# Designing a minibinder against a ParE-like toxin domain

The target is a bacterial protein containing a ParE-like toxin domain, and the sequence here may be just one domain of it. The site spans a stretch of its strands and the helices and loops beside them.

Target: MICGQAGVAIYKASHTFWACYRKLPRNIQQLADKKFELLKQNPRHPSLRLKKTGSHWAARINRDYRALAIEDGDMLIWVWIGKHDEYTRRLG

Starting binder, 69 residues: QAYEPSIGFLRRPLRALEQRASPRVARRGRRLLRRVENRRLSRAERARAKNELMQVLIDQAIKEEARNQ

Folding the sequences together gives this model.
């Protein structure tokens, strides 16, 4: 009956995540760091908007930036961070 | 500090992708996973396949996020 066990979710970041992270403006890097600390403390914190969508999870950094993760067992592996409407970069 | 996923890391995300992506994208993902798992390929080739598969998963996720605007 007890649902919603505080997850034993382990958060890791892949090489591809860090490659994206290094390209971010410094203020966004700092905000991402704060959001990942919040994630460790309370993954249900409303400002994170942590949500599973199809094949992945997404979290909100701010209005313009998102981070994306993929599950691996009990882990979330963060694989990308960037602007919410990144599709224009894909057309380049 | 970068995490290096195991060989099996990408199977589950790929299965989830196959339920939502076009058949063409799903076939590419499966092909890449087979290369990741192919021990006859060099370590460098398998690493490249793994990175490509990761990019396929990321591209699909970005498409899904763009549709949610």
């Amino acid at each position: 009956m007890i649902c919603g066990q505080a997850g034993v979710a382990i958060y890791k970041a892949s090489h591809t995540f860090w490659a994206c992270y290094r390209k971010l403006p410094r203020n966004i890097q700092q905000l991402a760091d704060k959001k990942f600390e919040l994630l460790k403390q309370n993954p249900r914190h409303p400002s994170l908007r942590l949500k599973k969508t199809g094949s992945h999870w997404a979290a909100r950094i701010n209005r313009d930036y998102r981070a994306l993760a993929i599950e691996d067992g009990d882990m979330l592996i963060w694989v990308w961070i960037g602007k919410h409407d990144e599709y224009t970069r894909r057309l380049g | 500090q970068a995490y290096e996923p195991s060989i099996g890391f990408l199977r589950r995300p790929l299965r989830a992708l196959e339920q939502r992506a076009s058949p063409r994208v799903a076939r590419r993902g499966r092909r890449l996973l087979r290369r990741v798992e192919n021990r006859r390929l060099s370590r460098a080739e398998r690493a490249r396949a793994k990175n490509e598969l990761m990019q396929v998963l990321i591209d699909q996720a970005i498409k899904e996020e763009a549709r949610n605007q």

At the outset, the binder's opening loop runs beside the target's Lys12 to His15, its first helix crosses Ile70 and Asp72, and its third helix lies over His56, Val79 and Trp80. All structures and binding effects described here come from computation, with nothing measured. Each variant makes one or more swaps in the current lead, the best design up to that point, and is compared with it.

1. What happens when the binder's glutamine 1 goes to arginine and asparagine 68 to glutamine? The pair is predicted to be tolerated, with no real gain, so the lead stays. Gln1 rests against the target's Trp18, whereas arginine only grazes Trp18 and Ala13. At the other end, the longer Gln68 settles against the target's Thr53, which asparagine merely brushes. These small changes may cancel, or may each matter little.

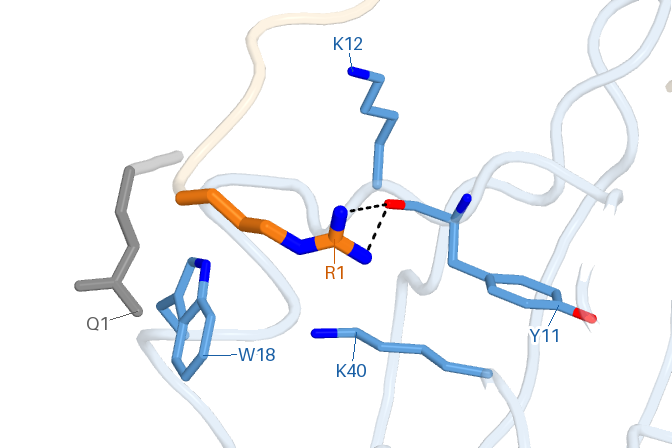
Glutamine 1 to arginine, with the old side chain gray, the new one orange, and the target's Tyr11, Lys12, Trp18 and Lys40 blue. Dashes in these pictures mark polar contacts in a single prediction; the discussion ignores those that don't recur across predictions.

2. How does the binder fare with proline 13 to valine in the first helix and alanine 47 to glutamine in the third? It ranks higher and becomes the current lead. Valine keeps proline's contact with the target's Ile70, while position 47 has no lasting contact in either form. Elsewhere, the binder's Arg12 gains a salt bridge to the target's Asp72 and Ile58 reaches the target's Thr16, though some packing against the target's Ser55, His56 and Ile70 goes. Valine restores a backbone NH that proline lacks and may let the helix settle differently, but neither swap is tested alone.

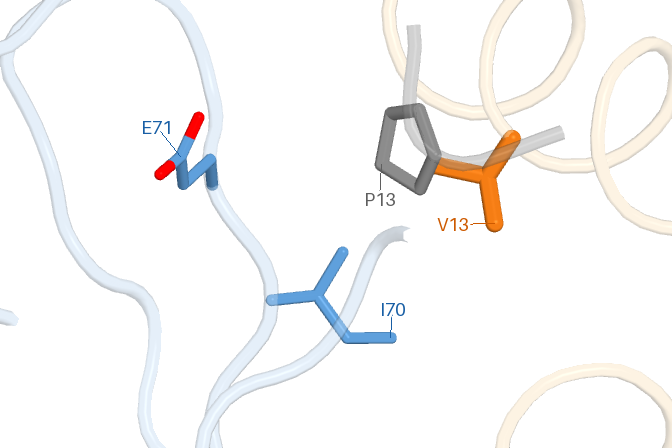
Proline 13 to valine, beside the target's Ile70 and Glu71.

3. What does alanine 61 to glutamate do in the third helix? The binder is far less likely to bind, by the model, and the swap is dropped. Ala61 sits against the target's His56, and with glutamate there the binder can no longer be placed reliably. One plausible reason is the cost of partly burying a negative charge, especially with the binder's own Glu64 and Glu65 a turn away.

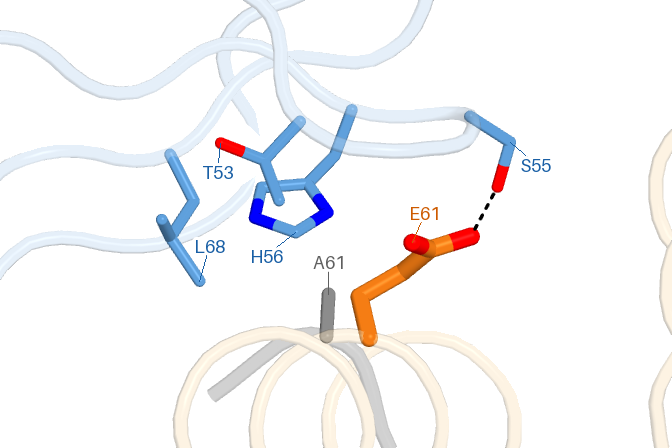
Alanine 61 to glutamate, among the target's Thr53, Ser55, His56 and Leu68.

4. What about isoleucine 62 to leucine, one position along? The modelled interaction gets stronger, and this variant takes the lead. Isoleucine contacts the target's Leu68 and Trp80, and leucine keeps both while adding Tyr87. The two side chains are the same size, but leucine branches farther from the backbone, which seems to fit this hydrophobic patch better. It also generally suits a helix more.

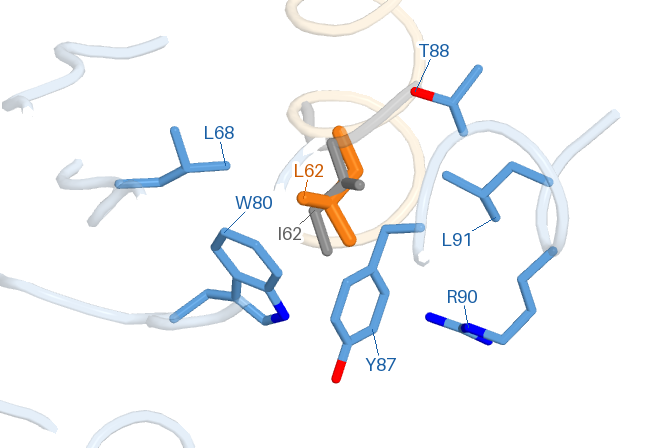
Isoleucine 62 to leucine, with the target's Leu68, Trp80, Tyr87 and Leu91.

5. How does proline 5 to valine play out in the opening loop? It is predicted to be advantageous and is carried forward. Proline has no consistent partner, while valine lies against the target's Ile77, a natural match between branched hydrocarbons. Farther off, the binder's Met54 gains contact with the target's Thr16, and Glu65 forms a hydrogen bond to the target's Thr53. The benefit may come from both local packing and a small adjustment of the whole binder.

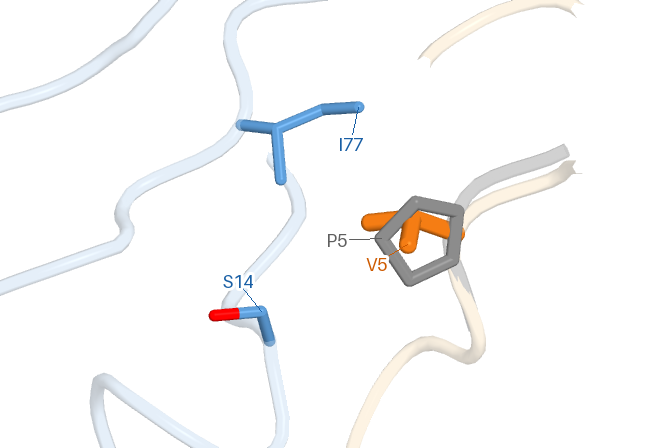
Proline 5 to valine, near the target's Ser14 and Ile77.

6. What follows from phenylalanine 9 to histidine, isoleucine 58 to phenylalanine, alanine 66 to phenylalanine and asparagine 68 to lysine? This variant ranks far lower and is discarded, with no dependable arrangement of the complex. In the lead, Phe9 covers the target's Ile70, Asp72 and Ile77, Ile58 meets Thr16, Val79 and Trp80, and Ala66 touches Tyr87. Asn68 only skims the target's Lys51 and Thr53. Histidine may be too polar, or the new phenyl rings too bulky, but these causes cannot be separated.

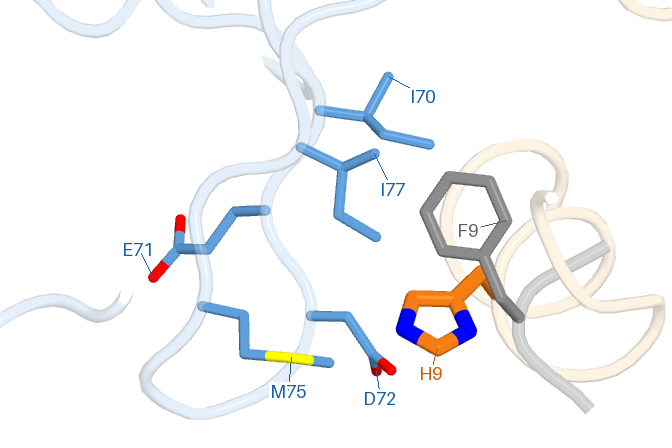
Phenylalanine 9 to histidine, with the target's Ile70, Asp72, Met75 and Ile77.

7. Where do valine 13 to isoleucine, aspartate 59 to asparagine, leucine 62 to isoleucine and asparagine 68 to aspartate leave the binder? The modelled interaction gets weaker, so the lead stands. Ile13 still meets the target's Ile70, and Asp68 leans on Thr53. However, neutral Asn59 gives up the salt bridge to the target's Arg90, Ile62 keeps Trp80 but loses Leu68 and Tyr87, and the binder's Glu65 loses its hydrogen bond to Thr53. Position 62 is a reasonable suspect, since this undoes the swap in variant 4, though the others may contribute.

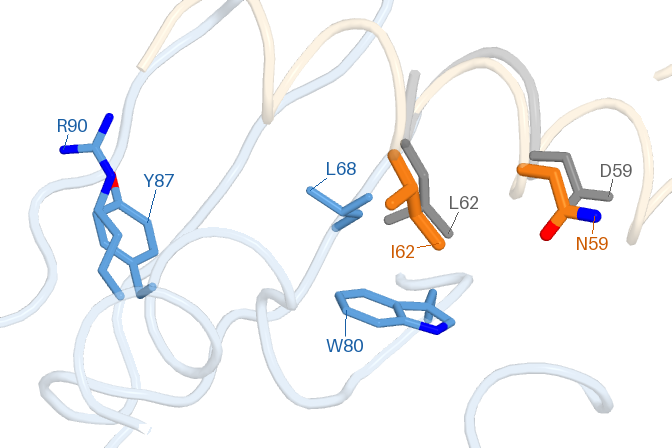
Leucine 62 to isoleucine and aspartate 59 to asparagine, with the target's Leu68, Trp80, Tyr87 and Arg90.

8. What is the effect of leucine 62 to glutamate on its own? The prediction is that it is severely damaging, and leucine stays. Glutamate still touches the target's Trp80 and even hydrogen-bonds to it, but the contacts with Leu68 and Tyr87 disappear. The binder's Lys63 also parts from the target's Leu91. A hydrogen bond apparently cannot repay the lost packing and the cost of putting a charge among hydrophobic side chains.

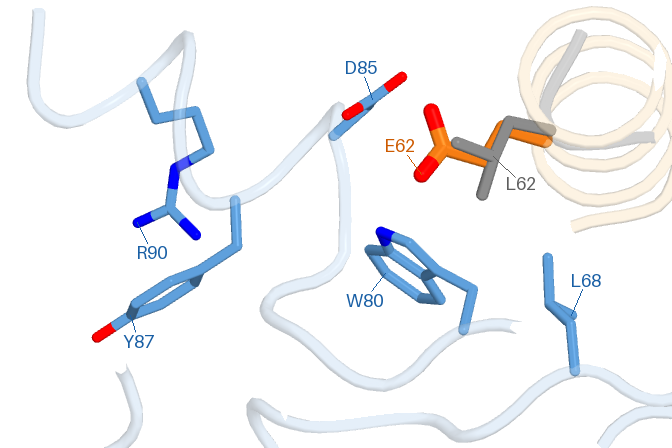
Leucine 62 to glutamate, with the target's Leu68, Trp80, Asp85, Tyr87 and Arg90.

9. How do tyrosine 3 to glutamine and glutamine 69 to methionine, near opposite ends of the chain, affect the design? By the model it is much less likely to bind, and both are rejected. Gln3 retains the backbone hydrogen bond to the target's Ala13 and the contact with Lys12, but loses Met75 and Ile77. The binder's Val5 also leaves Ile77, and Glu65 no longer bonds to the target's Thr53. Met69 gives up only faint contacts with the target's His84 and Tyr87, so the missing aromatic ring is the likelier cause.

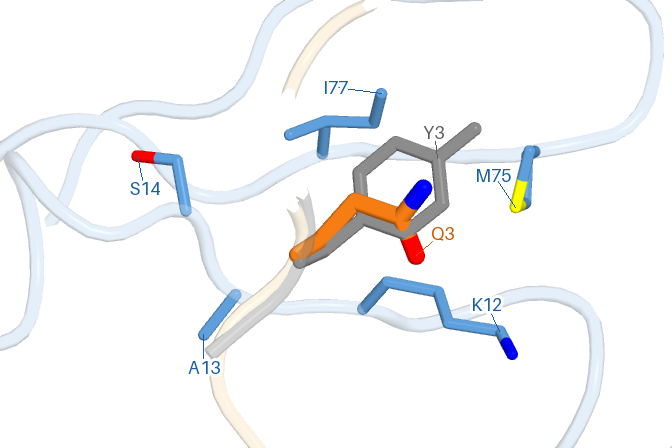
Tyrosine 3 to glutamine, with the target's Lys12, Ala13, Met75 and Ile77.

10. What comes of glutamine 1 to glutamate, tyrosine 3 to tryptophan, glutamate 4 to tryptophan and aspartate 59 to serine? Together they rank far lower, leaving the lead unchanged. Position 1 remains a glancing contact. Trp3 keeps tyrosine's partners and adds the target's Ser14 and a backbone hydrogen bond to His15. Against that, Trp4 trades glutamate's hydrogen bond to His15 for simple contact, Ser59 loses the salt bridge to the target's Arg90, and the binder's Val5 slips off Ile77. The large rings may distort the loop, but the contacts do not clearly explain so steep a fall.

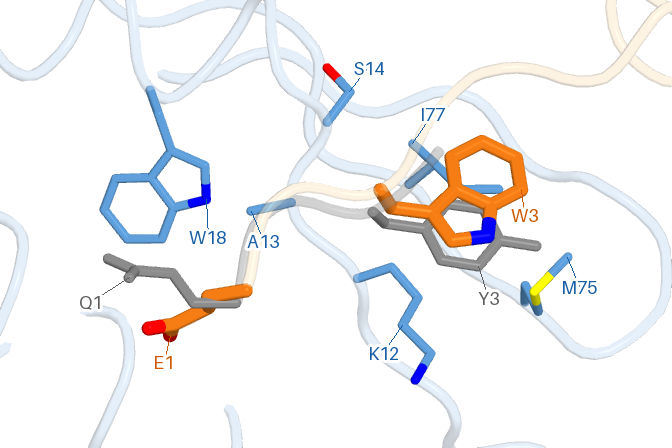
Tyrosine 3 to tryptophan and glutamine 1 to glutamate, with the target's Lys12, Ala13, Ser14, Trp18, Met75 and Ile77.

11. What if alanine 2 goes to phenylalanine, tyrosine 3 to methionine, methionine 54 to threonine and leucine 62 to tyrosine? The set is predicted to be very damaging and is abandoned, as the binder's placement becomes uncertain. All these positions touch the target in the lead: Ala2 at His15, Tyr3 around Met75 and Ile77, Met54 at Thr16 and Val79, and Leu62 at Leu68, Trp80 and Tyr87. Crowding at 2 or 62, or thinner packing at 3 or 54, could be responsible.

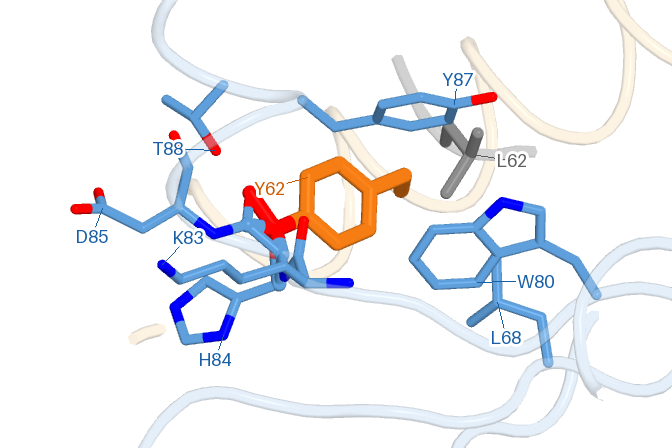
Leucine 62 to tyrosine, with the target's Leu68, Trp80, His84 and Tyr87.

12. How does the model judge serine 6 to proline, phenylalanine 9 to valine, glutamate 18 to alanine and alanine 61 to methionine? It finds the binder more likely to bind, and all four enter the lead. Val9 keeps the target's Ile70 and Asp72 but releases Ile77, while Pro6 now brushes Asp72 and Ile77. Met61 keeps the target's His56 and extends to Ile70, and position 18 stays off the interface. The binder's Arg12 exchanges its salt bridge to Asp72 for a hydrogen bond to the backbone of the target's Glu71. No single swap can be credited, but position 61 evidently has room for a long side chain, which points to charge as the trouble in variant 3.

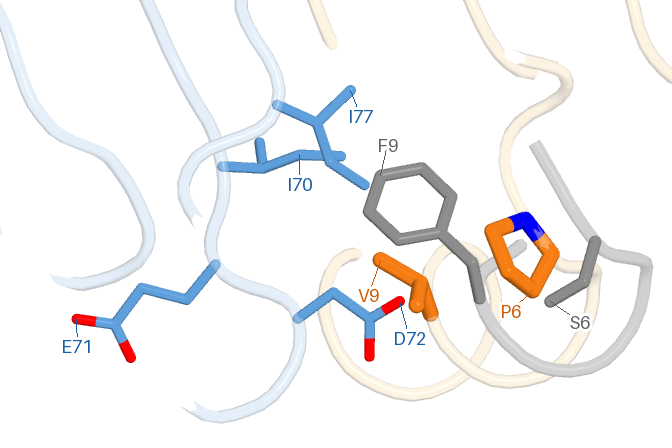
Phenylalanine 9 to valine and serine 6 to proline, with the target's Ile70, Glu71, Asp72 and Ile77.

13. What does glutamine 55 to tyrosine do in the third helix? It ranks about level with the lead and is not kept. Glutamine just grazes the target's Arg90, while tyrosine lies against Thr16, and the binder's Lys63 picks up the target's Tyr87. These additions bring no clear predicted gain, perhaps because they sit at the rim of the site.

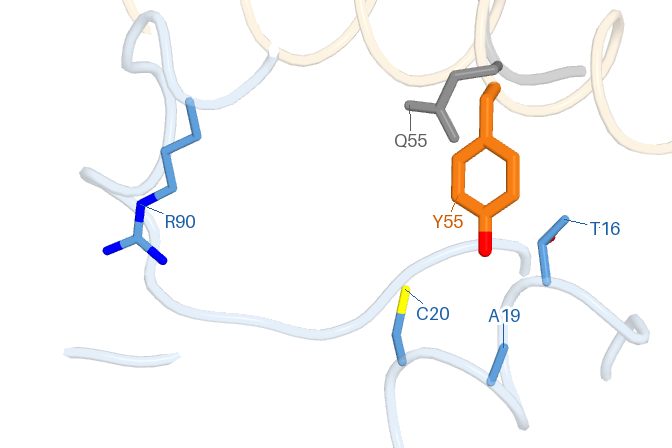
Glutamine 55 to tyrosine, near the target's Thr16, Ala19, Cys20 and Arg90.

14. What results from arginine 12 to alanine, alanine 16 to glutamate, leucine 62 to arginine and alanine 66 to threonine? The variant ranks far lower and is set aside, without a trustworthy bound structure. Ala12 cannot make arginine's hydrogen bond to the target's Glu71 backbone, and the small alanines near the target's Ser55 and Tyr87 become larger and polar. Arg62 puts a charge where leucine meets the target's Leu68, Trp80 and Tyr87. That echoes variant 8, although the blame cannot be assigned to it alone.

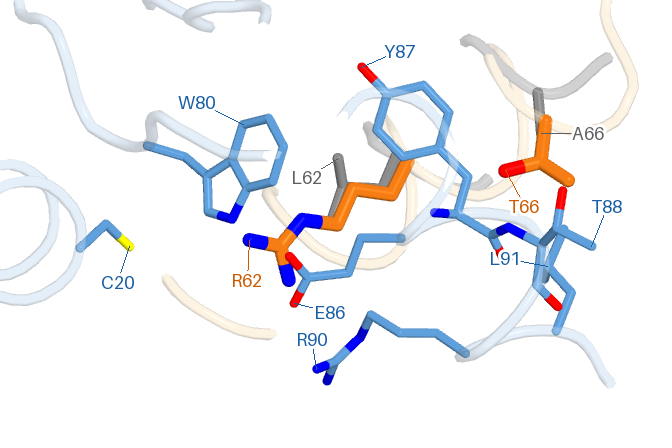
Leucine 62 to arginine and alanine 66 to threonine, with the variant laid onto the earlier design's pose, near the target's Trp80, Tyr87, Arg90 and Leu91.

15. How does aspartate 59 to glutamate turn out? The modelled interaction is essentially unchanged, and aspartate remains. Glutamate carries the same charge on a longer arm, yet it does not hold the salt bridge to the target's Arg90. That bridge therefore seems to contribute little, and its loss is unlikely to explain variants 7 and 10 by itself.

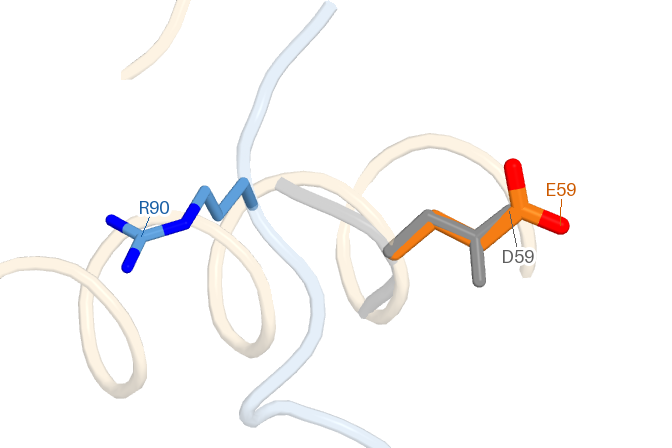
Aspartate 59 to glutamate, with the target's Arg90.

16. And arginine 20 to glutamate, in the first helix? It is predicted to be tolerated but does not displace the lead. Arginine's faint touch on the target's Gly54 disappears, and the binder's Lys63 gains contact with the target's Tyr87. The charge reversal probably matters little because this side chain is hardly engaged.

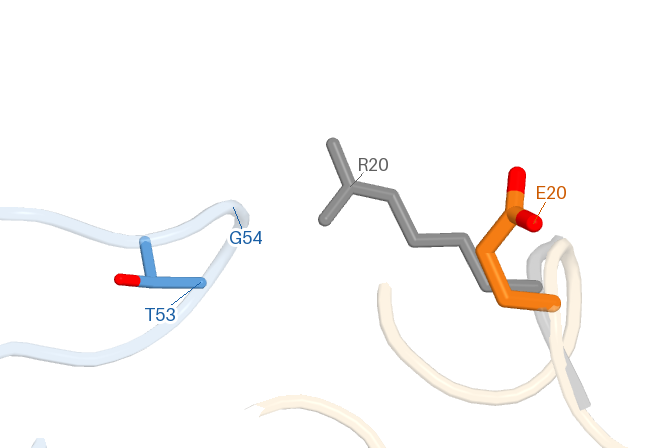
Arginine 20 to glutamate, near the target's Thr53 and Gly54.

17. What does alanine 2 to proline do in the opening loop? The binder is about as likely to bind as before, by the model, so alanine stays. Proline keeps the contact with the target's His15 and adds Trp18. The loop appears to accept the rigid ring, but the extra contact does not lift the ranking.

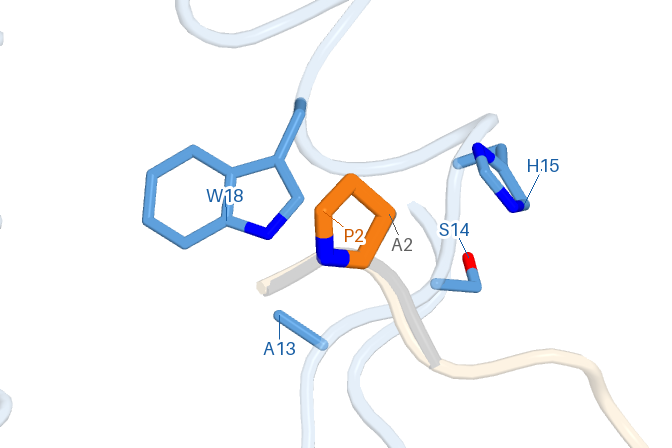
Alanine 2 to proline, with the target's Ala13, Ser14, His15 and Trp18.

The best design overall is variant 12, which ranks far higher than the start and has a confidently predicted interface. It carries Val5, Pro6, Val9, Val13, Ala18, Gln47, Met61 and Leu62.

Final binder: QAYEVPIGVLRRVLRALAQRASPRVARRGRRLLRRVENRRLSRAERQRAKNELMQVLIDQMLKEEARNQ

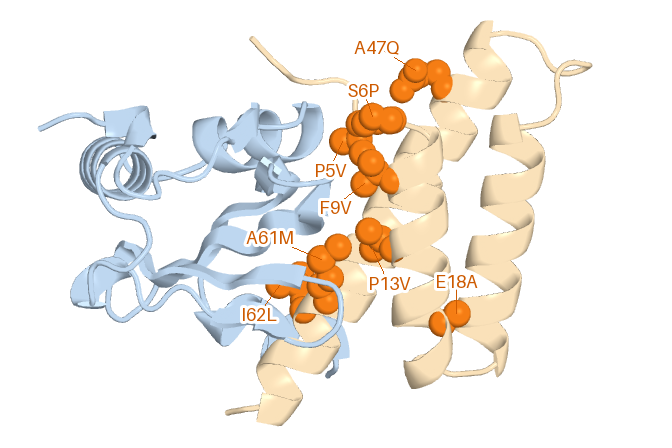
The final complex, with the target pale blue, the binder pale orange, and side chains that differ from the start as orange spheres.

For this target, the predictions favor well-fitted hydrophobic side chains along the binder's third helix. The clearest case is leucine at 62, against the target's Leu68, Trp80 and Tyr87. Beside it, the binder's Met54 and Ile58 cover the target's Thr16 and Val79, and Met61 spans His56 and Ile70. The binder's Glu65 adds hydrogen bonds to the target's Thr53 and His56.

In the opening loop, the predictions favor valine at 5 against the target's Ile77, and tyrosine at 3 against Lys12, Met75 and Ile77, although Tyr3 is only ever replaced alongside other swaps. In the first helix, Val9 and Val13 meet the target's Ile70 and Arg12 bonds to the backbone of Glu71, with their separate contributions untested.

The model argues most directly against glutamate at 61 or 62, and arginine or tyrosine at 62 appears only in variants that rank far lower. Binder positions 2, 20, 55 and 59 each accept the single swap tried there without predicted gain, so an added contact or a salt bridge at the edge seems to count for less than a close fit over the target's hydrophobic surface.